Fitting a minibinder to a bacterial AAA+ ATPase domain-containing protein

The site on this bacterial AAA+ ATPase domain-containing protein posed a mixed chemical problem. Exposed leucines, a proline and a tyrosine lay among acidic and basic side chains, so a binder had to cover nonpolar surface without stranding the charges beside it. All structures and binding outcomes here were computed, and none was measured.

The target sequence: MSHLAEDLYKEIADGKNILLVGPTDSGKTWYVKNTLMPFLQEKNQKILYCSDSDSIPEGTRDFDILIIDEIETLLDQSFLEANSNDPEPYYSKEYLDKVENWHAKLKKLDVPGIFILTRNKPEEIKNLVDNYDELDWGAKVKSFVFERREQTPWRSPV

The starting minibinder, 92 residues long: SMEEKFKRFLRALLVVFEYLKERVAKYEKGEADEASVKRFTRITIQLLGVAAEISGSEELKKRVEEIAEKAKKSSDFRKTLSEIQKVIDELQ

Folding the sequences together gives this model.
């Protein structure tokens, strides 16, 4: 726990963005809120936490680290490819403009980001980690994998 | 029905292709970056491949695969648009 938080902080200090990836019940959001954010705050880092992509800021510099939860729609290549069998809800000019606007905002930010991504299939997670070192808006990332907690009778709060 | 599925899919393909053409035009004006063009090129080609599959044409499937391979290696986005347009014209 604290070992992971120190590892994440070292990567951020080295100029890397962080991708936290794992299945729905792997405790990513709970870990971020209850372990990582307090750890970073003790390091005097101002954190902006965005619970979704709609709250991405317009380039303010009033924080040191940006955290964005549920970035599935910001990874439009993987998201849109996964939805190609039922295309019309996701392939409209309005949606595509919205995604491009989000990417434009993210490109203008010069603070490190911590991005939380849900993927439920182990093969998708492995492929992403092995082959995906850059997010669709150009942010280079170091990926960290959260495992499913199969033998736990409870889940971390999200 | 398969015919209705194809029509819905073709409409989505045409929307994305129009968007890609706009992205290429903006790129040429310095108003969009290459990553945006490559992203929508890849999405357009993927949709095109599914449309070719539904059509049952092995020839079109092969042409889409060739377009995809060339697009990976090329910065000539207008040529890529032209090749995509030719396949779309044959699907309609």
């Amino acid at each position: 726990m604290s070992h992971l938080a120190e590892d994440l902080y070292k990567e951020i200090a080295d100029g890397k963005n962080i991708l936290l990836v794992g299945p729905t019940d792997s405790g990513k959001t709970w870990y971020v809120k209850n372990t990582l954010m307090p750890f970073l705050q003790e390091k005097n880092q101002k954190i902006l936490y965005c619970s979704d992509s709609d709250s991405i800021p317009e380039g303010t510099r009033d924080f040191d680290i940006l955290i964005i939860d549920e970035i599935e729609t910001l990874l439009d290549q993987s998201f849109l490819e996964a939805n190609s069998n039922d295309p019309e809800p996701y392939y409209s000019k309005e949606y595509l403009d919205k995604v491009e606007n989000w990417h434009a905002k993210l490109k203008k930010l010069d603070v490190p980001g911590i991005f939380i991504l849900t993927r439920n299939k182990p093969e998708e997670i492995k492929n992403l980690v092995d082959n995906y070192d850059e997010l669709d808006w150009g942010a280079k990332v170091k990926s960290f994998v959260f495992e499913r907690r199969e033998q736990t009778p409870w889940r971390s709060p999200v | 029905s398969m015919e209705e599925k194809f029509k819905r899919f073709l409409r989505a393909l045409l929307v994305v292709f129009e968007y890609l053409k706009e992205r290429v035009a903006k790129y040429e004006k310095g108003e969009a970056d290459e990553a945006s063009v490559k992203r929508f090129t890849r999405i357009t080609i993927q949709l095109l491949g599914v449309a070719a599959e539904i059509s049952g044409s092995e020839e079109l499937k092969k042409r889409v695969e060739e377009i995809a391979e060339k697009a990976k290696k090329s910065s000539d986005f207008r040529k890529t648009l032209s090749e995509i347009q030719k396949v779309i014209d044959e699907l309609q």

The binder met the site mainly with its first two helices. Each variant mutated the binder and was compared with the best design so far, initially the starting sequence.

The first variant combined F9D, Y19N and R23Y on helix 1. F9 had rested on the target's P87, Y19 had lain across K93, L96, D97 and E100, and R23 had formed a salt bridge with E100. The set was expected to hurt binding. No reliable pose emerged, but losing two rings and a positive charge plausibly weakened both packing and charge pairing.

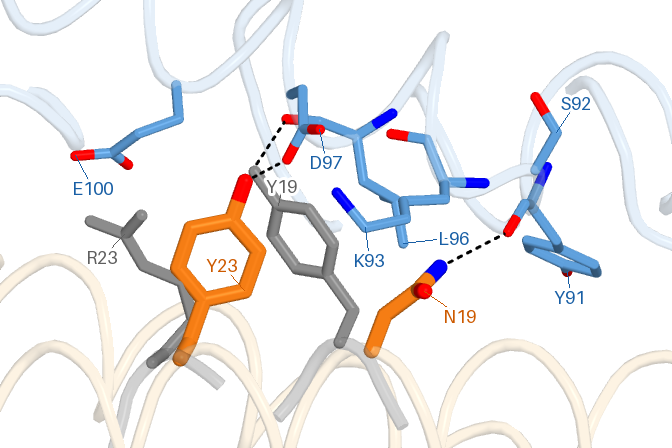
Y19N and R23Y near the target's K93, L96, D97 and E100, with old side chains gray, new ones orange and target residues blue. Here and below, any dashes link polar atoms that lie close in one sampled model; the text counts only contacts that most of the models share.

F9L and F40L replaced the rings that met the target's P87 and its L96 and E100, respectively. This pair, too, was expected to hurt. Its placement was uncertain, though leucine may have covered these surfaces less fully than phenylalanine.

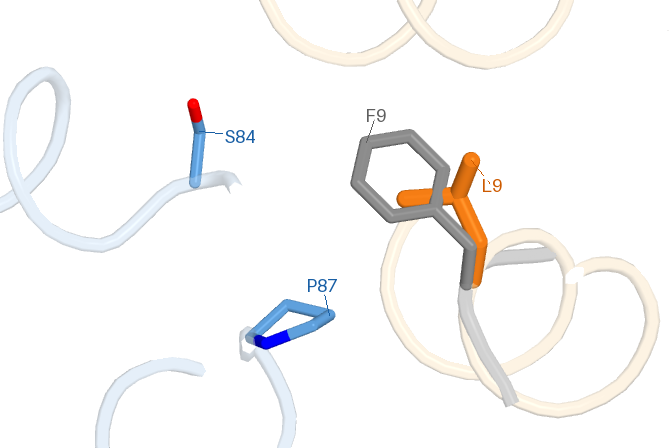
F9L, laid onto the earlier design's pose, beside the target's S84 and P87.

K5E and R8I came next. K5 had grazed the target's N85, while R8 had paired with D86 and leaned on E88. The mutations were expected to hurt, and the model could not settle on a pose. Making this end of helix 1 more negative probably suited the acidic neighbors poorly.

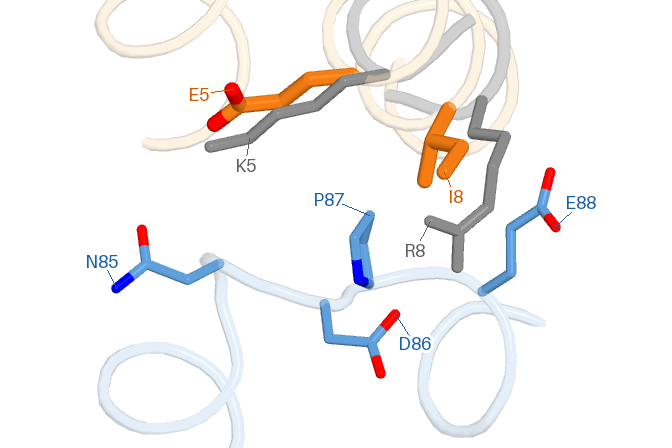
R8I and K5E, laid onto the earlier design's pose, near the target's N85, D86, P87 and E88.

K5Y, R11E and E22V changed the peripheral K5 and two salt-bridging residues, R11 with the target's E88 and E22 with its K93. Together they were expected to hurt greatly. No dependable structure resulted, but neither bridge could have survived, and E11 may have repelled E88.

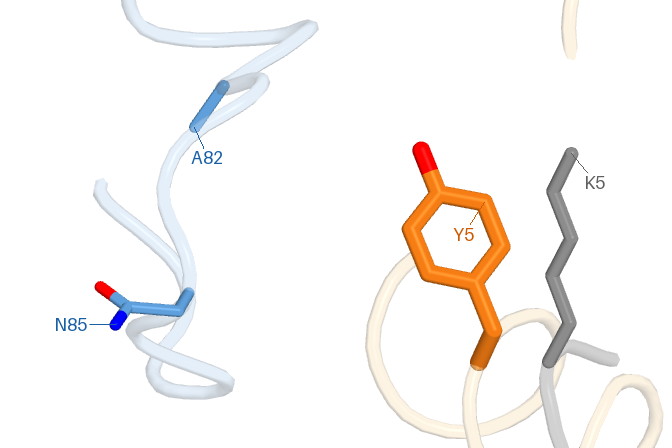
K5Y near the target's A82 and N85.

K5R kept the charge near the target's N85, and V16F enlarged a valine that sat against Y91. The pair was expected to hurt. Crowding by the new ring was one possibility, which the unresolved pose could not confirm.

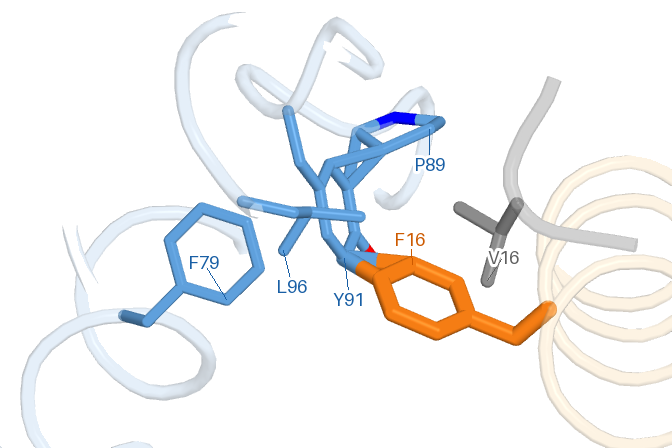
V16F among the target's F79, P89, Y91 and L96.

F9W and V15N altered the residues touching the target's P87 and S92, respectively. This combination was expected to help greatly, and it became the best design so far. The binder shifted: W9 lay against S84 and P87 and hydrogen-bonded to the S84 backbone, while N15 met Y91. Elsewhere, the binder's R8 reached P87, V16 reached L96, and R42 formed a salt bridge with D136. Tryptophan's broad ring and NH donor seemed suited to this spot, although the two mutations were never separated.

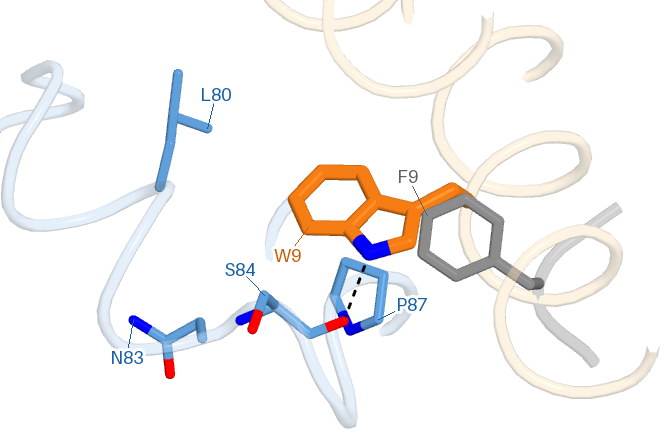
F9W beside the target's L80, N83, S84 and P87.

On that new background came E18D, A35S and F40N. E18 had no consistent partner, A35 touched the target's W137, and F40 covered L96 and E100. Binding was expected to stay about the same, so none was kept. S35 touched D136 and W137, and N40 hydrogen-bonded to E100, but the binder's V16 left L96. Polar gains may have offset lost nonpolar packing.

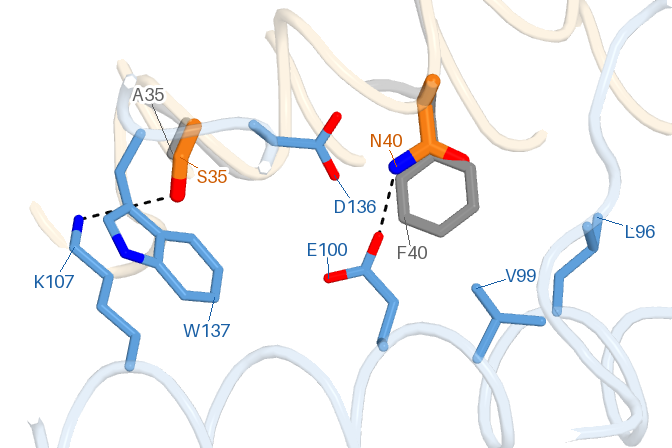
A35S and F40N with the target's L96, E100, D136 and W137.

A12W and Q46M replaced an alanine against the target's P87 and Y91 and a glutamine against L80. They were expected to make little difference and were not retained. W12 additionally reached S84, and M46 reached D76 and Q77. However, the binder's W9 lost its P87 contact and backbone hydrogen bond, suggesting that the two tryptophans competed for the same surface.

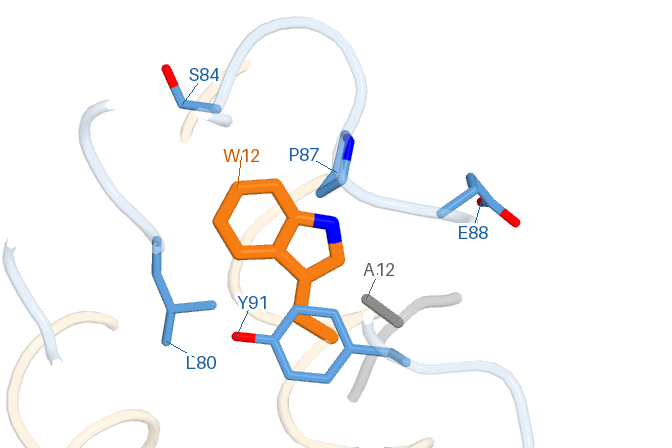
A12W near the target's S84, P87 and Y91.

V16F, R23F and I43L were tried together. V16 had contacted the target's L96, R23 had paired with E100, and I43 had nestled against L75 and Y91. The trio was expected to hurt badly. With no trustworthy pose, a lost salt bridge and a poorer fit in the nonpolar center remained only likely explanations.

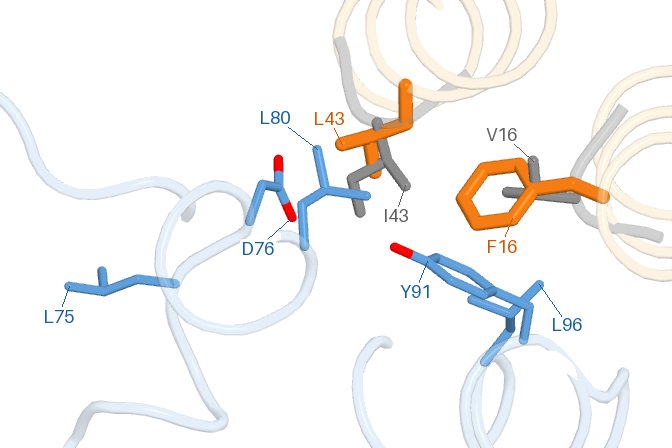
V16F and I43L near the target's L75, Y91 and L96.

W9N, F40L and R42G shrank three side chains: W9 on the target's S84 and P87, F40 on L96 and E100, and R42 opposite D136. These were expected to hurt severely. In a shifted pose, N9 retained only P87, L40 found no stable partner, and G42 merely brushed Q77. The binder's D33 also lost its salt bridge with K107. Several anchors had apparently gone at once.

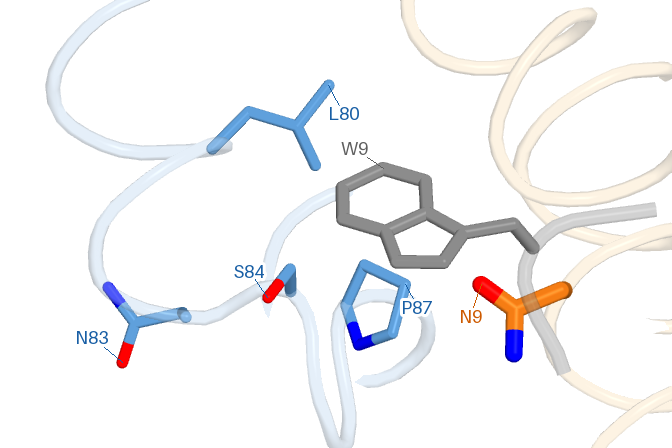
W9N beside the target's S84 and P87.

In R8K, A12S and E53K, the outgoing R8 had touched the target's P87, A12 had touched P87 and Y91, and E53 had made no lasting contact. The three were expected to help, and joined W9 and N15 in the best design so far. K8 kept P87 and added a hydrogen bond to the N85 backbone, while S12 preserved alanine's contacts. K53 remained unpartnered. The new bond may have contributed, as may a more positive charge facing an acidic site.

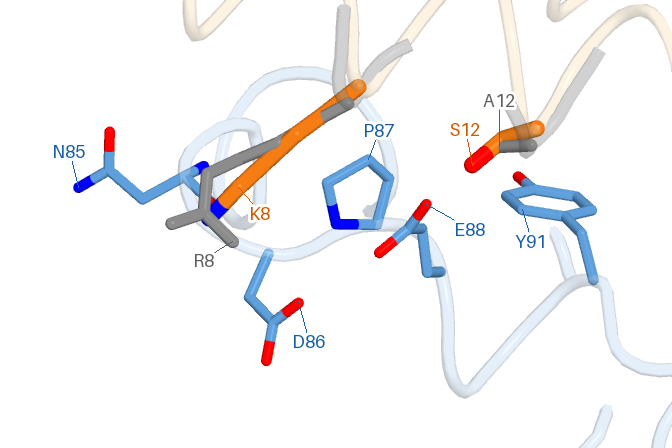
R8K and A12S near the target's N85, P87 and Y91.

K5L, K8E and A35V followed. K5 had skimmed the target's S84 and N85, K8 had engaged N85 and P87, and A35 had sat against D136 and W137. The variant was expected to hurt heavily. L5 had no regular contact, E8 kept only P87, and V35 kept only W137. The binder's R11 also lost its bridge to E88. As with K5E and R8I, removing positive charge here was a plausible cause.

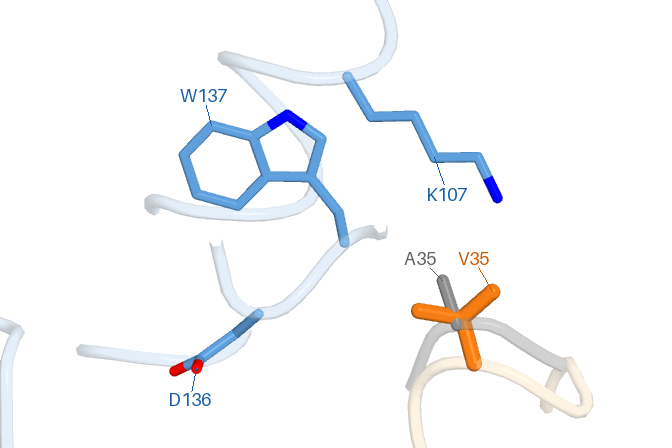
A35V near the target's K107, D136 and W137.

Y19L and R23F replaced the tyrosine that spanned the target's K93, L96 and D97 and the arginine paired with E100. The swap was expected to hurt considerably. L19 still touched K93 and L96 but lost the hydrogen bond to D97, and F23 scarcely reached D97. Nonpolar side chains presumably could not satisfy these two carboxylates.

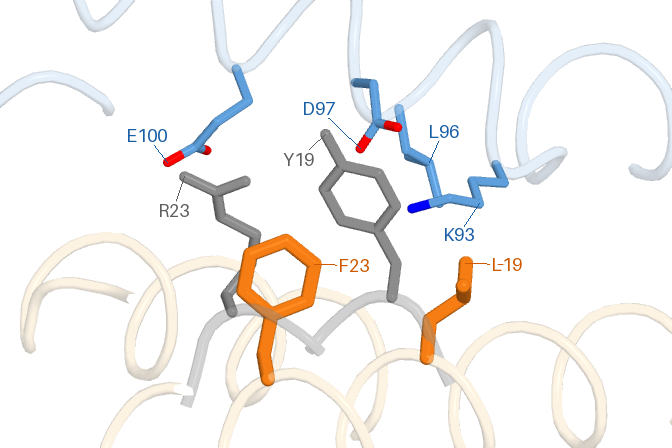
Y19L and R23F facing the target's K93, L96, D97 and E100.

W9Y, A35E and F40H changed W9 on the target's L80, S84 and P87, A35 on D136 and W137, and F40 on L96, V99 and E100. They were expected to hurt. Y9 only grazed E81, and E35 only grazed K107. H40 hydrogen-bonded to E100 but gave up V99. Tyrosine apparently could not reproduce tryptophan's fit, and glutamate may have been unwelcome near D136.

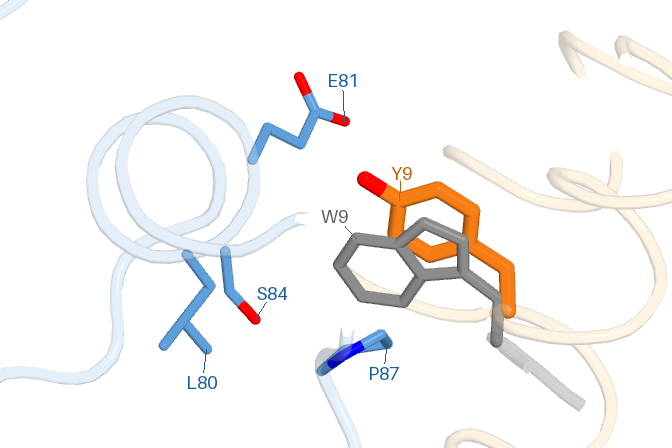
W9Y near the target's L80, E81, S84 and P87.

N15T, Y19H and R23F altered a faint contact with the target's Y91, the tyrosine bonded to D97, and the salt bridge to E100. This set was expected to hurt greatly. T15 remained marginal, H19 touched K93 and L96 without bonding to D97, and F23 had no persistent partner. The binder's A35 also left D136 and W137. Losing both polar links again seemed the likeliest cause.

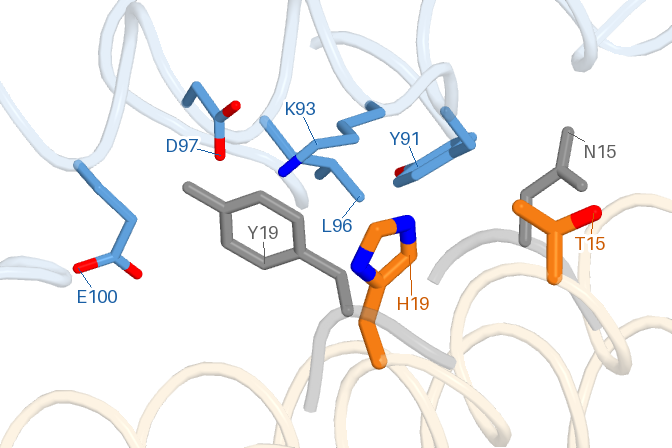
Y19H and N15T near the target's Y91, K93, L96 and D97.

The best design overall carried R8K, F9W, A12S, V15N and E53K. It had a confidently modelled interface and was predicted to bind far better than the start.

Its sequence: SMEEKFKKWLRSLLNVFEYLKERVAKYEKGEADEASVKRFTRITIQLLGVAAKISGSEELKKRVEEIAEKAKKSSDFRKTLSEIQKVIDELQ

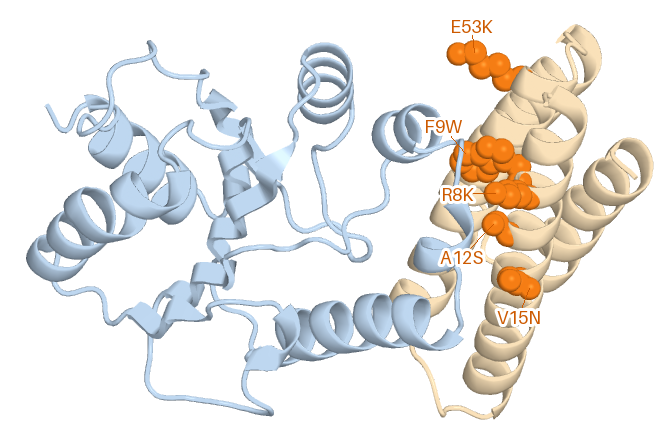
The whole final complex, with the target pale blue, the binder pale orange and side chains that differ from the start as orange spheres.

Because mutations came in groups, preferences at single positions remained inferences. The predictions favored tryptophan at binder position 9, covering the target's L80, S84 and P87 and bonding to the S84 backbone, with lysine at 8 reaching N85. Small residues fitted at 12 and 35, and bulk at 12 brought no net gain. The binder's V16, F40, I43 and L47 covered the nonpolar center around the target's Y91 and L96, although a variant with asparagine at 40 held level.

Around that center, the predictions favored matched polar partners: the binder's Y19 for the target's D97, R11 for E88, R23 and R39 for E100, R39 and R42 for D136, and D33 for K107. They disfavored variants with acids at binder positions 8 or 11, smaller residues at 9 or 19, phenylalanine at 16, leucine at 40, or an aromatic ring in place of R23.